Nanobody swaps against a putative pterin-4-alpha-carbinolamine dehydratase

The target was a putative pterin-4-alpha-carbinolamine dehydratase from Pseudomonadota. Its site was a largely hydrophobic helical surface, bordered by an N-terminal loop and the C-terminal tail.

Target sequence: MTTTTPSSMLPKKDWSRESRRALSPTEVVAQLGLLPGWRLAGDGADVAIEKSFTFANYHETMAFVNAVAFIAHVQDHHPDLSVHYGRCTVRLNTHDVGGISATDVECATRIDALLLLQAA

Starting nanobody: QVQLQESGGGLVQPGGSLRLSCAASGTIISLSAMGWYRQAPGKERELVASIYFFGRTKYAESVEGRFTISRDNVKNTLYLQMNSLKPEDTAMYYCRDAISGSWGQGTQVTVSS

Backbone model:
């Protein structure tokens, strides 16, 4: 019996053709102004943006977590998650650049859209 | 690559009905929030219907009671049932996947006066 390597059905972003940089403190403040409920956490190279999301029960919390995992896979960029019965705290930074990048902001935007799509 | 393919548009008389489809590949619509948007000539694209986890839906005031968003998770296809169509509903209709942020190419709905 030969083994077959599973193919991923889930495409992901290819960062090999892009470069990322840490946003300046001024840029971060501007972006946070556009991201309701996201705040700064940590400091130095561990600085991040962070938001807590609340739900009525664990099943709804885990549905949200699974969708965030899908965003993380598609973006090839994975947040730190703290998951509880009715709460998920999402923390994003880009350790390769020692700070917060445009990728973190894009991920935050898509995560927010899971709960409320915005007008185009 | 995420692809969204809309279909089901066409020419219809006022009071008529159409069912739009959005076939998705490269994404899993049951894991996402999905939306139908429309853009009339000279206007900005507007969100008309959205579907979230556990079947929660939202509608623009202008279409509430007339349009129904749904999805078939087995076929990975999003639908928009449009009833009691009005000339004001004439637009290019697009589906969107919240996870990827992708758009389809659109399908034209024309309600003749």
């Amino acid at each position: 019996m030969t083994t077959t390597t599973p193919s991923s059905m889930l495409p992901k972003k290819d960062w090999s053709r892009e470069s990322r940089r840490a946003l300046s403190p001024t840029e971060v403040v501007a972006q946070l102004g556009l991201l309701p409920g996201w705040r700064l956490a940590g400091d130095g190279a561990d600085v991040a943006i962070e938001k807590s999301f609340t739900f009525a029960n664990y099943h709804e919390t885990m549905a949200f977590v699974n969708a965030v995992a899908f965003i993380a896979h598609v973006q090839d960029h994975h947040p730190d998650l703290s998951v509880h019965y009715g709460r998920c705290t999402v923390r994003l930074n880009t350790h390769d650049v020692g700070g917060i990048s445009a990728t973190d902001v894009e991920c935050a935007t898509r995560i927010d859209a899971l709960l409320l799509l915005q007008a185009a | 690559q995420v692809q969204l393919q809309e279909s089901g548009g066409g020419l219809v008389q006022p009071g008529g009905s159409l069912r739009l489809s959005c076939a998705a590949s490269g994404t899993i619509i049951s894991l996402s929030a999905m939306g139908w948007y429309r853009q009339a000539p000279g206007k900005e694209r507007e969100l008309v219907a959205s579907i979230y986890f556990f079947g929660r839906t939202k509608y623009a005031e202008s279409v509430e009671g007339r349009f129904t968003i749904s999805r078939d998770n087995v076929k990975n296809t999003l639908y928009l049932q449009m009833n009691s169509l009005k000339p004001e509903d004439t637009a290019m209709y697009y589906c969107r996947d919240a996870i990827s942020g992708s758009w389809g190419q659109g399908t034209q709905v024309t309600v003749s006066s």

All structures and outcomes here were computed rather than measured, and real binding may differ. Numbering runs sequentially along each chain, not by an antibody scheme.

At the start, the binder's I28, L31 and I99 gathered around target F70, while its F53 and F54 lay along the helix bearing target A63. Binder Y37 and Y52 hydrogen-bonded to the backbone of the target's tail. Each trial was made from, and compared with, the best design so far, called the parent sequence.

Trial 1 combined T27D, A98N and S100Y and scored far below the parent sequence. Binder T27 had grazed target F70, A98 had rested on target A113, and the S100 backbone had hydrogen-bonded to target R110. The variant had no reliable placement, and no single swap could be blamed.

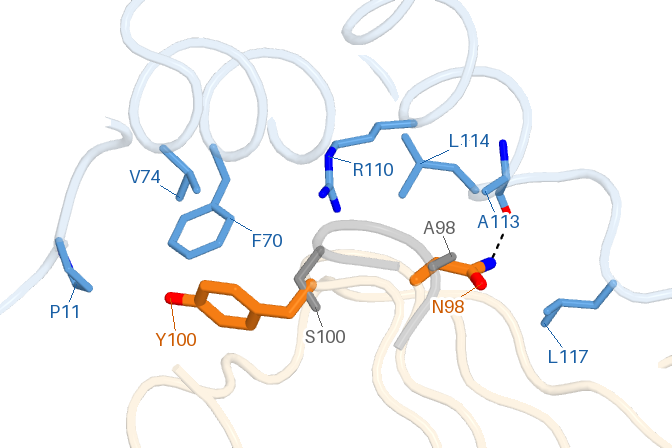
A98N and S100Y near target F70, R110 and A113, with old side chains gray, new ones orange and target residues blue. In every panel, a dashed line is a polar contact in that particular model; the text counts only contacts that most of the models share.

Trial 2, L31K with S100T, was predicted to be helpful. Leucine 31 had lain against target F70, whereas lysine only brushed target A67. Threonine 100 kept the backbone hydrogen bond to target R110 and reached target V74, plausibly through its extra methyl group. Binder V2 also gained target P11, and binder F53 gained target L114. Both swaps were carried forward, their separate effects unknown.

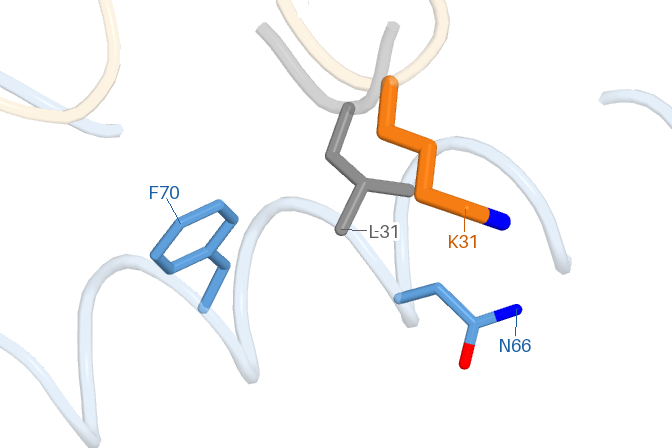
L31K beside target N66 and F70.

In trial 3, F54S, I99V and G101Q together were expected to enhance affinity. Glycine 101 had scarcely met target R110, but glutamine lay against it and hydrogen-bonded to both it and target E106. An amide can donate and accept hydrogen bonds, which may suit this oppositely charged pair. Valine 99 covered target F70 and I71 as isoleucine had, while serine 54 gave up phenylalanine's contacts with target H59, E60 and A63.

Elsewhere, binder S50 and Y52 gained target L117, and binder F53 gained target A63. Binder A98 eased off target A113, and T100 lost its bond to target R110. All three swaps entered the parent sequence, sharing the credit.

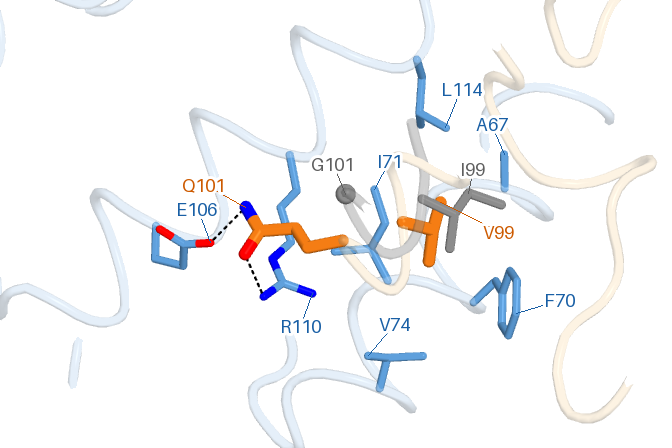
I99V and G101Q with target F70, I71, E106 and R110.

Trial 4, T27P, was predicted to be very harmful. The threonine in CDR1 had only skimmed target L10 and F70, and the variant could not be placed with confidence. Such light contacts did not explain the drop, though proline may have distorted the loop.

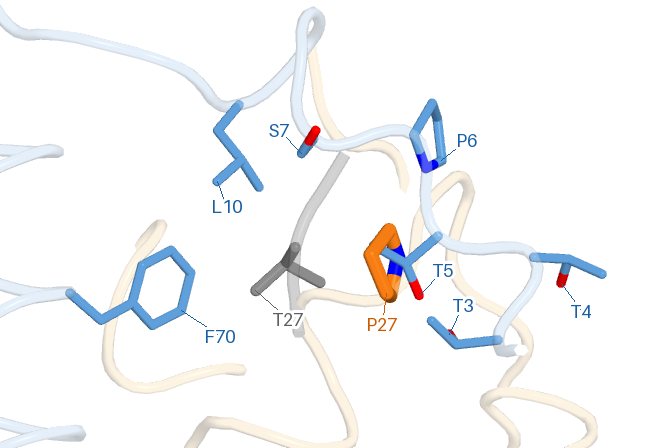
T27P overlaid on the parent's pose, near target L10 and F70.

Trial 5 paired K31L with Y52F and scored far below the parent sequence. Binder K31 had by then settled on target F70, while Y52 lay along target L114 to L117 and hydrogen-bonded to the L117 backbone. No dependable complex emerged. Phenylalanine lacks tyrosine's hydroxyl, so a lost hydrogen bond was a plausible cause, but K31L could have contributed.

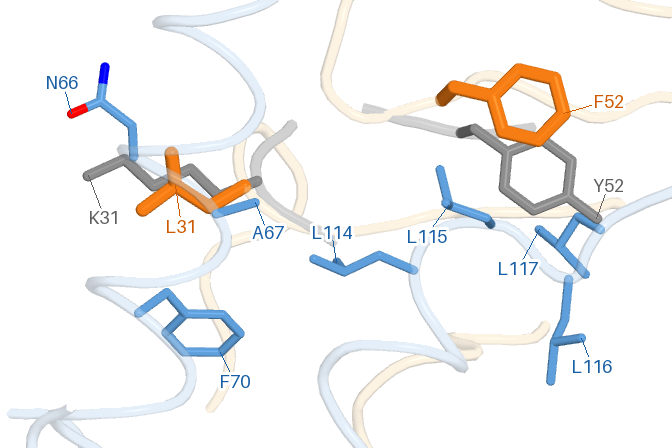
Y52F and K31L with target F70 and L114 to L117.

Trial 6, T27W, was expected to reduce affinity sharply. Threonine's faint contacts with target L10 and F70 gave way to an uncertain binding arrangement. Taken with proline, this suggested that CDR1 favored a small polar residue here, perhaps to keep its own shape.

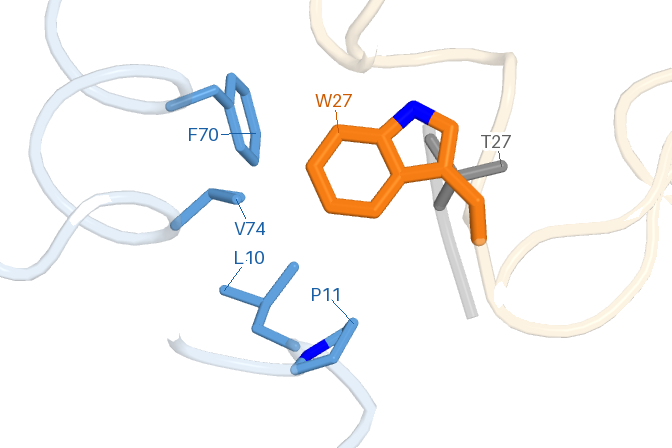
T27W near target L10, P11 and F70.

With S54L, trial 7 scored above the parent sequence. Serine had made no consistent contact, whereas leucine leaned on target E60, although binder F53 lost target A67. The longer side chain probably covered the nonpolar stem of the glutamate, a surface that even a charged residue offers. The swap was kept.

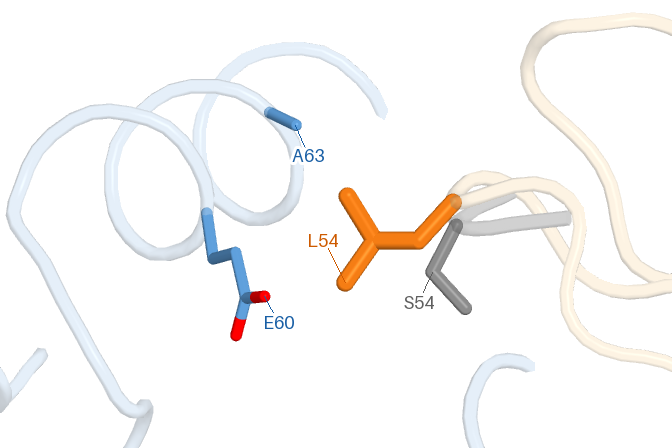
S54L beside target E60 and A63.

Trial 8, Y52W with F53Y, was predicted to be strongly harmful. Binder Y52 had lined the target's run of leucines, and F53 had nestled among target A63, F64, L114 and L115. The variant found no convincing position. A larger ring may have crowded the tail, or the new hydroxyl may have suited its oily surroundings poorly.

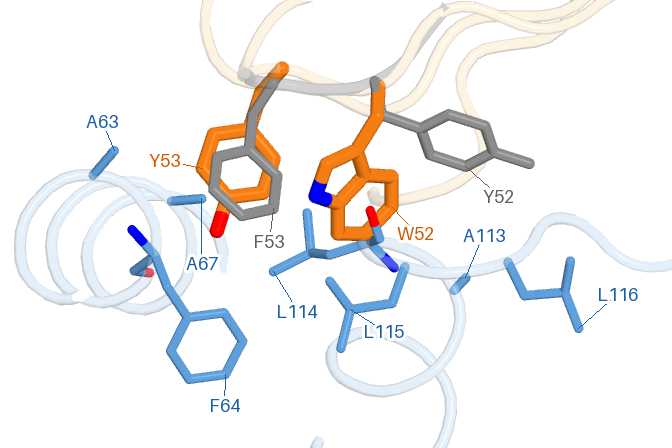
Y52W and F53Y overlaid on the parent's pose, with target F64, L114 and L115.

The swaps of trial 9, M34V, V99I and Q101H, scored below the parent sequence. Position 34 still grazed target L117, and isoleucine 99 kept valine's contacts. Histidine 101 stayed against target R110 but lacked glutamine's hydrogen bonds to it and to target E106. That loss seemed the likeliest cause, though it was not isolated. Binder A98 also regained target A113, while S50 lost target L117.

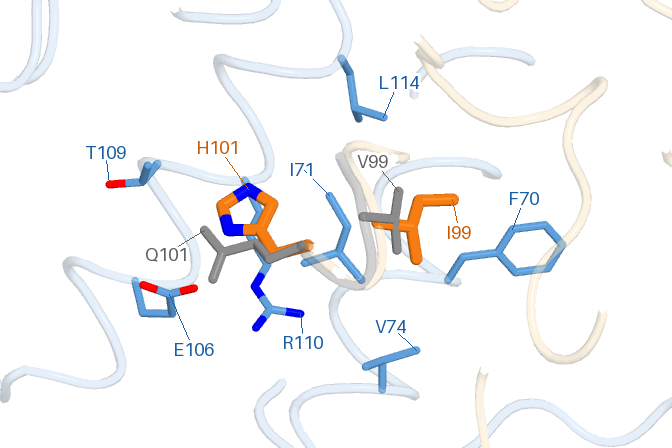
V99I and Q101H with target F70, I71, E106 and R110.

For trial 10, F53W, K58L and V99E were expected to reduce affinity greatly. Binder F53 and V99 had occupied hydrophobic patches, while K58 had just reached target L116. The new contacts could not be modelled reliably. Extra bulk at 53 or a buried charge beside target F70 and I71 could each have been responsible.

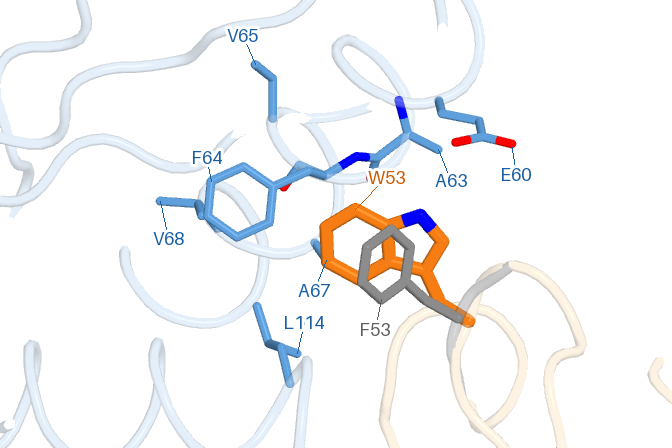
F53W overlaid on the parent's pose, among target A63, F64, A67 and L114.

Trial 11 introduced S50D and scored far below the parent sequence. Serine had sat against target L117, and the aspartate variant had no trustworthy placement. Pressing a carboxylate against leucine would probably strip away its water without supplying a polar partner.

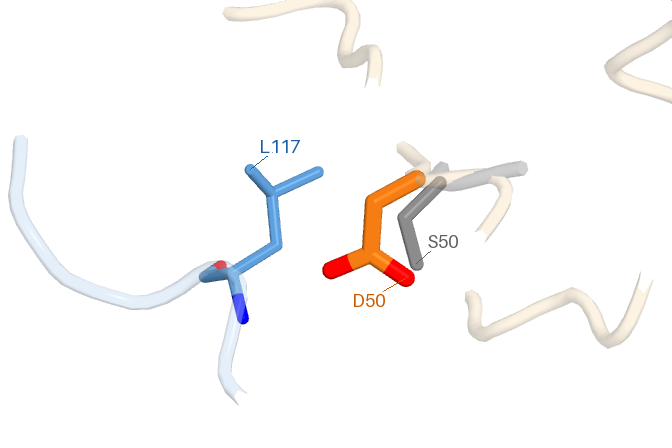
S50D beside target L117.

Trial 12, A98I, was predicted to be very harmful. Alanine had lightly touched target R110, A113 and L117, while isoleucine left the complex unresolved. The space there may have been too tight for a branched side chain.

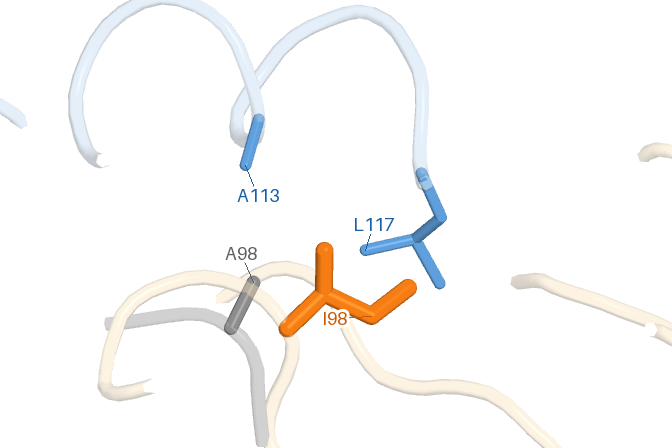
A98I overlaid on the parent's pose, near target A113 and L117.

In trial 13, Y52M was expected to reduce affinity substantially. Methionine held only target L116, losing the rest of tyrosine's leucine contacts and the hydrogen bond to the target L117 backbone. Binder Q101 also lost its bond to target E106. The tail appeared to favor a flat ring bearing a hydroxyl, consistent with the variants containing phenylalanine and tryptophan here.

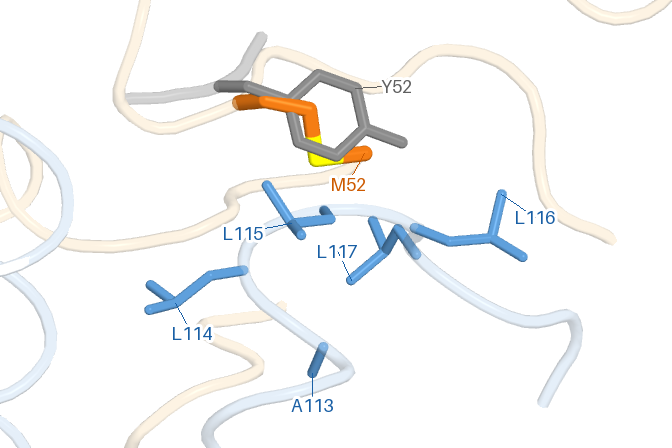
Y52M along target A113 to L117.

Trial 14 combined F53V, T100Y and Q101A and was predicted to be harmless, scoring about level with the parent sequence. Valine 53 only grazed target A63 and A67, giving up phenylalanine's broad packing, and alanine 101 lost the bonds to target E106 and R110. Where threonine 100 had merely brushed target R110, however, tyrosine lay on target P11, F70 and V74 and hydrogen-bonded to the P11 backbone. Binder L54 gained target A63, and V99 gained target V74. These gains may have offset the losses, but the swaps were not kept.

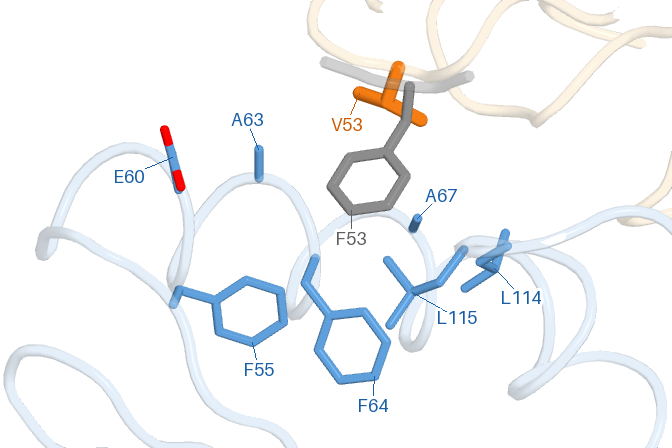
F53V with target A63, F64, A67 and L114.

Trial 15, V99G, scored far below the parent sequence. Valine had covered target F70 and I71 and bonded through its backbone to target R110, whereas glycine hardly reached I71 and R110. Binder I28 also lost target F70. New contacts from binder K31 to target N66 and from T100 to target F70 apparently could not compensate for an emptied hydrophobic patch and a probably looser CDR3.

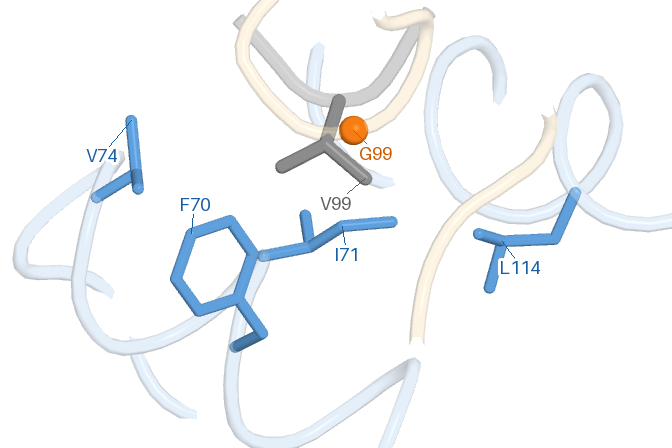
V99G beside target F70, I71 and V74.

Trial 16, with G26Y, G35E and L54K, was predicted to be highly harmful. Binder G26 had skimmed target L10 and P11, G35 had grazed target L117, and L54 had rested on target E60. Although lysine could in principle pair with E60, no credible complex formed. Replacing either glycine may have caused crowding or backbone strain.

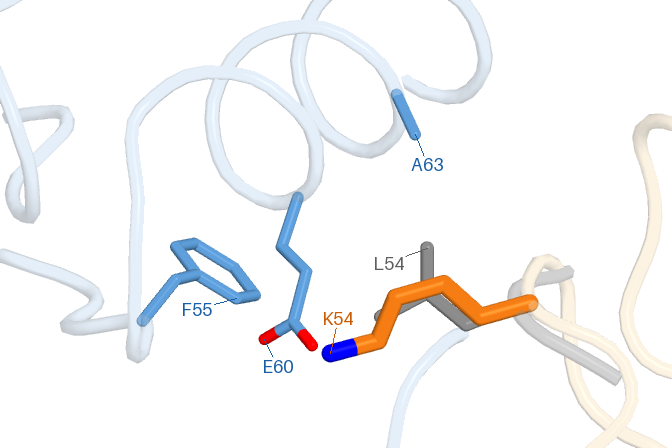
L54K overlaid on the parent's pose, near target F55, E60 and A63.

The best design overall came from trial 7 and carried L31K, F54L, I99V, S100T and G101Q relative to the start. It scored far above the starting nanobody, with a confidently predicted interface.

Final sequence: QVQLQESGGGLVQPGGSLRLSCAASGTIISKSAMGWYRQAPGKERELVASIYFLGRTKYAESVEGRFTISRDNVKNTLYLQMNSLKPEDTAMYYCRDAVTQSWGQGTQVTVSS

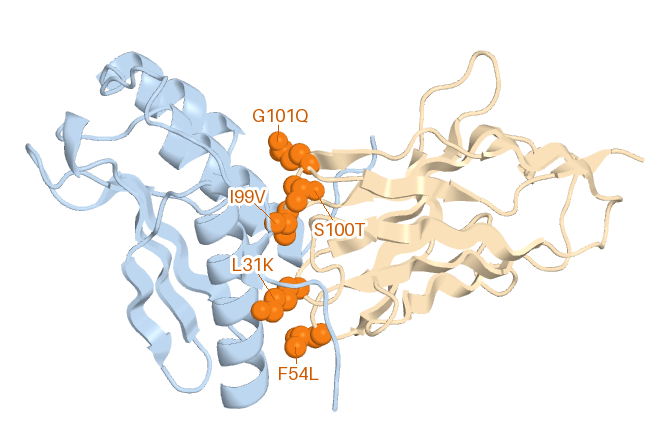
The whole final complex, with the target pale blue, the binder pale orange and side chains that differ from the start as orange spheres.

The predictions favored a hydrophobic interface supported by hydrogen bonds. Single swaps argued for tyrosine at binder position 52 along target L114 to L117, a branched nonpolar residue at 99 over target F70 and I71, and leucine over serine at 54 beside target E60. Phenylalanine at 53 appeared to suit the patch around target F64, and glutamine at 101 bridged target E106 and R110, although losing both was tolerated alongside tyrosine at 100. Binder I28 and K31 on target F70, and Y37 and L47 on the tail, added contacts that were never tested alone. The predictions disfavored proline or tryptophan at binder position 27, aspartate at 50, methionine at 52, bulk at 98 and glycine at 99.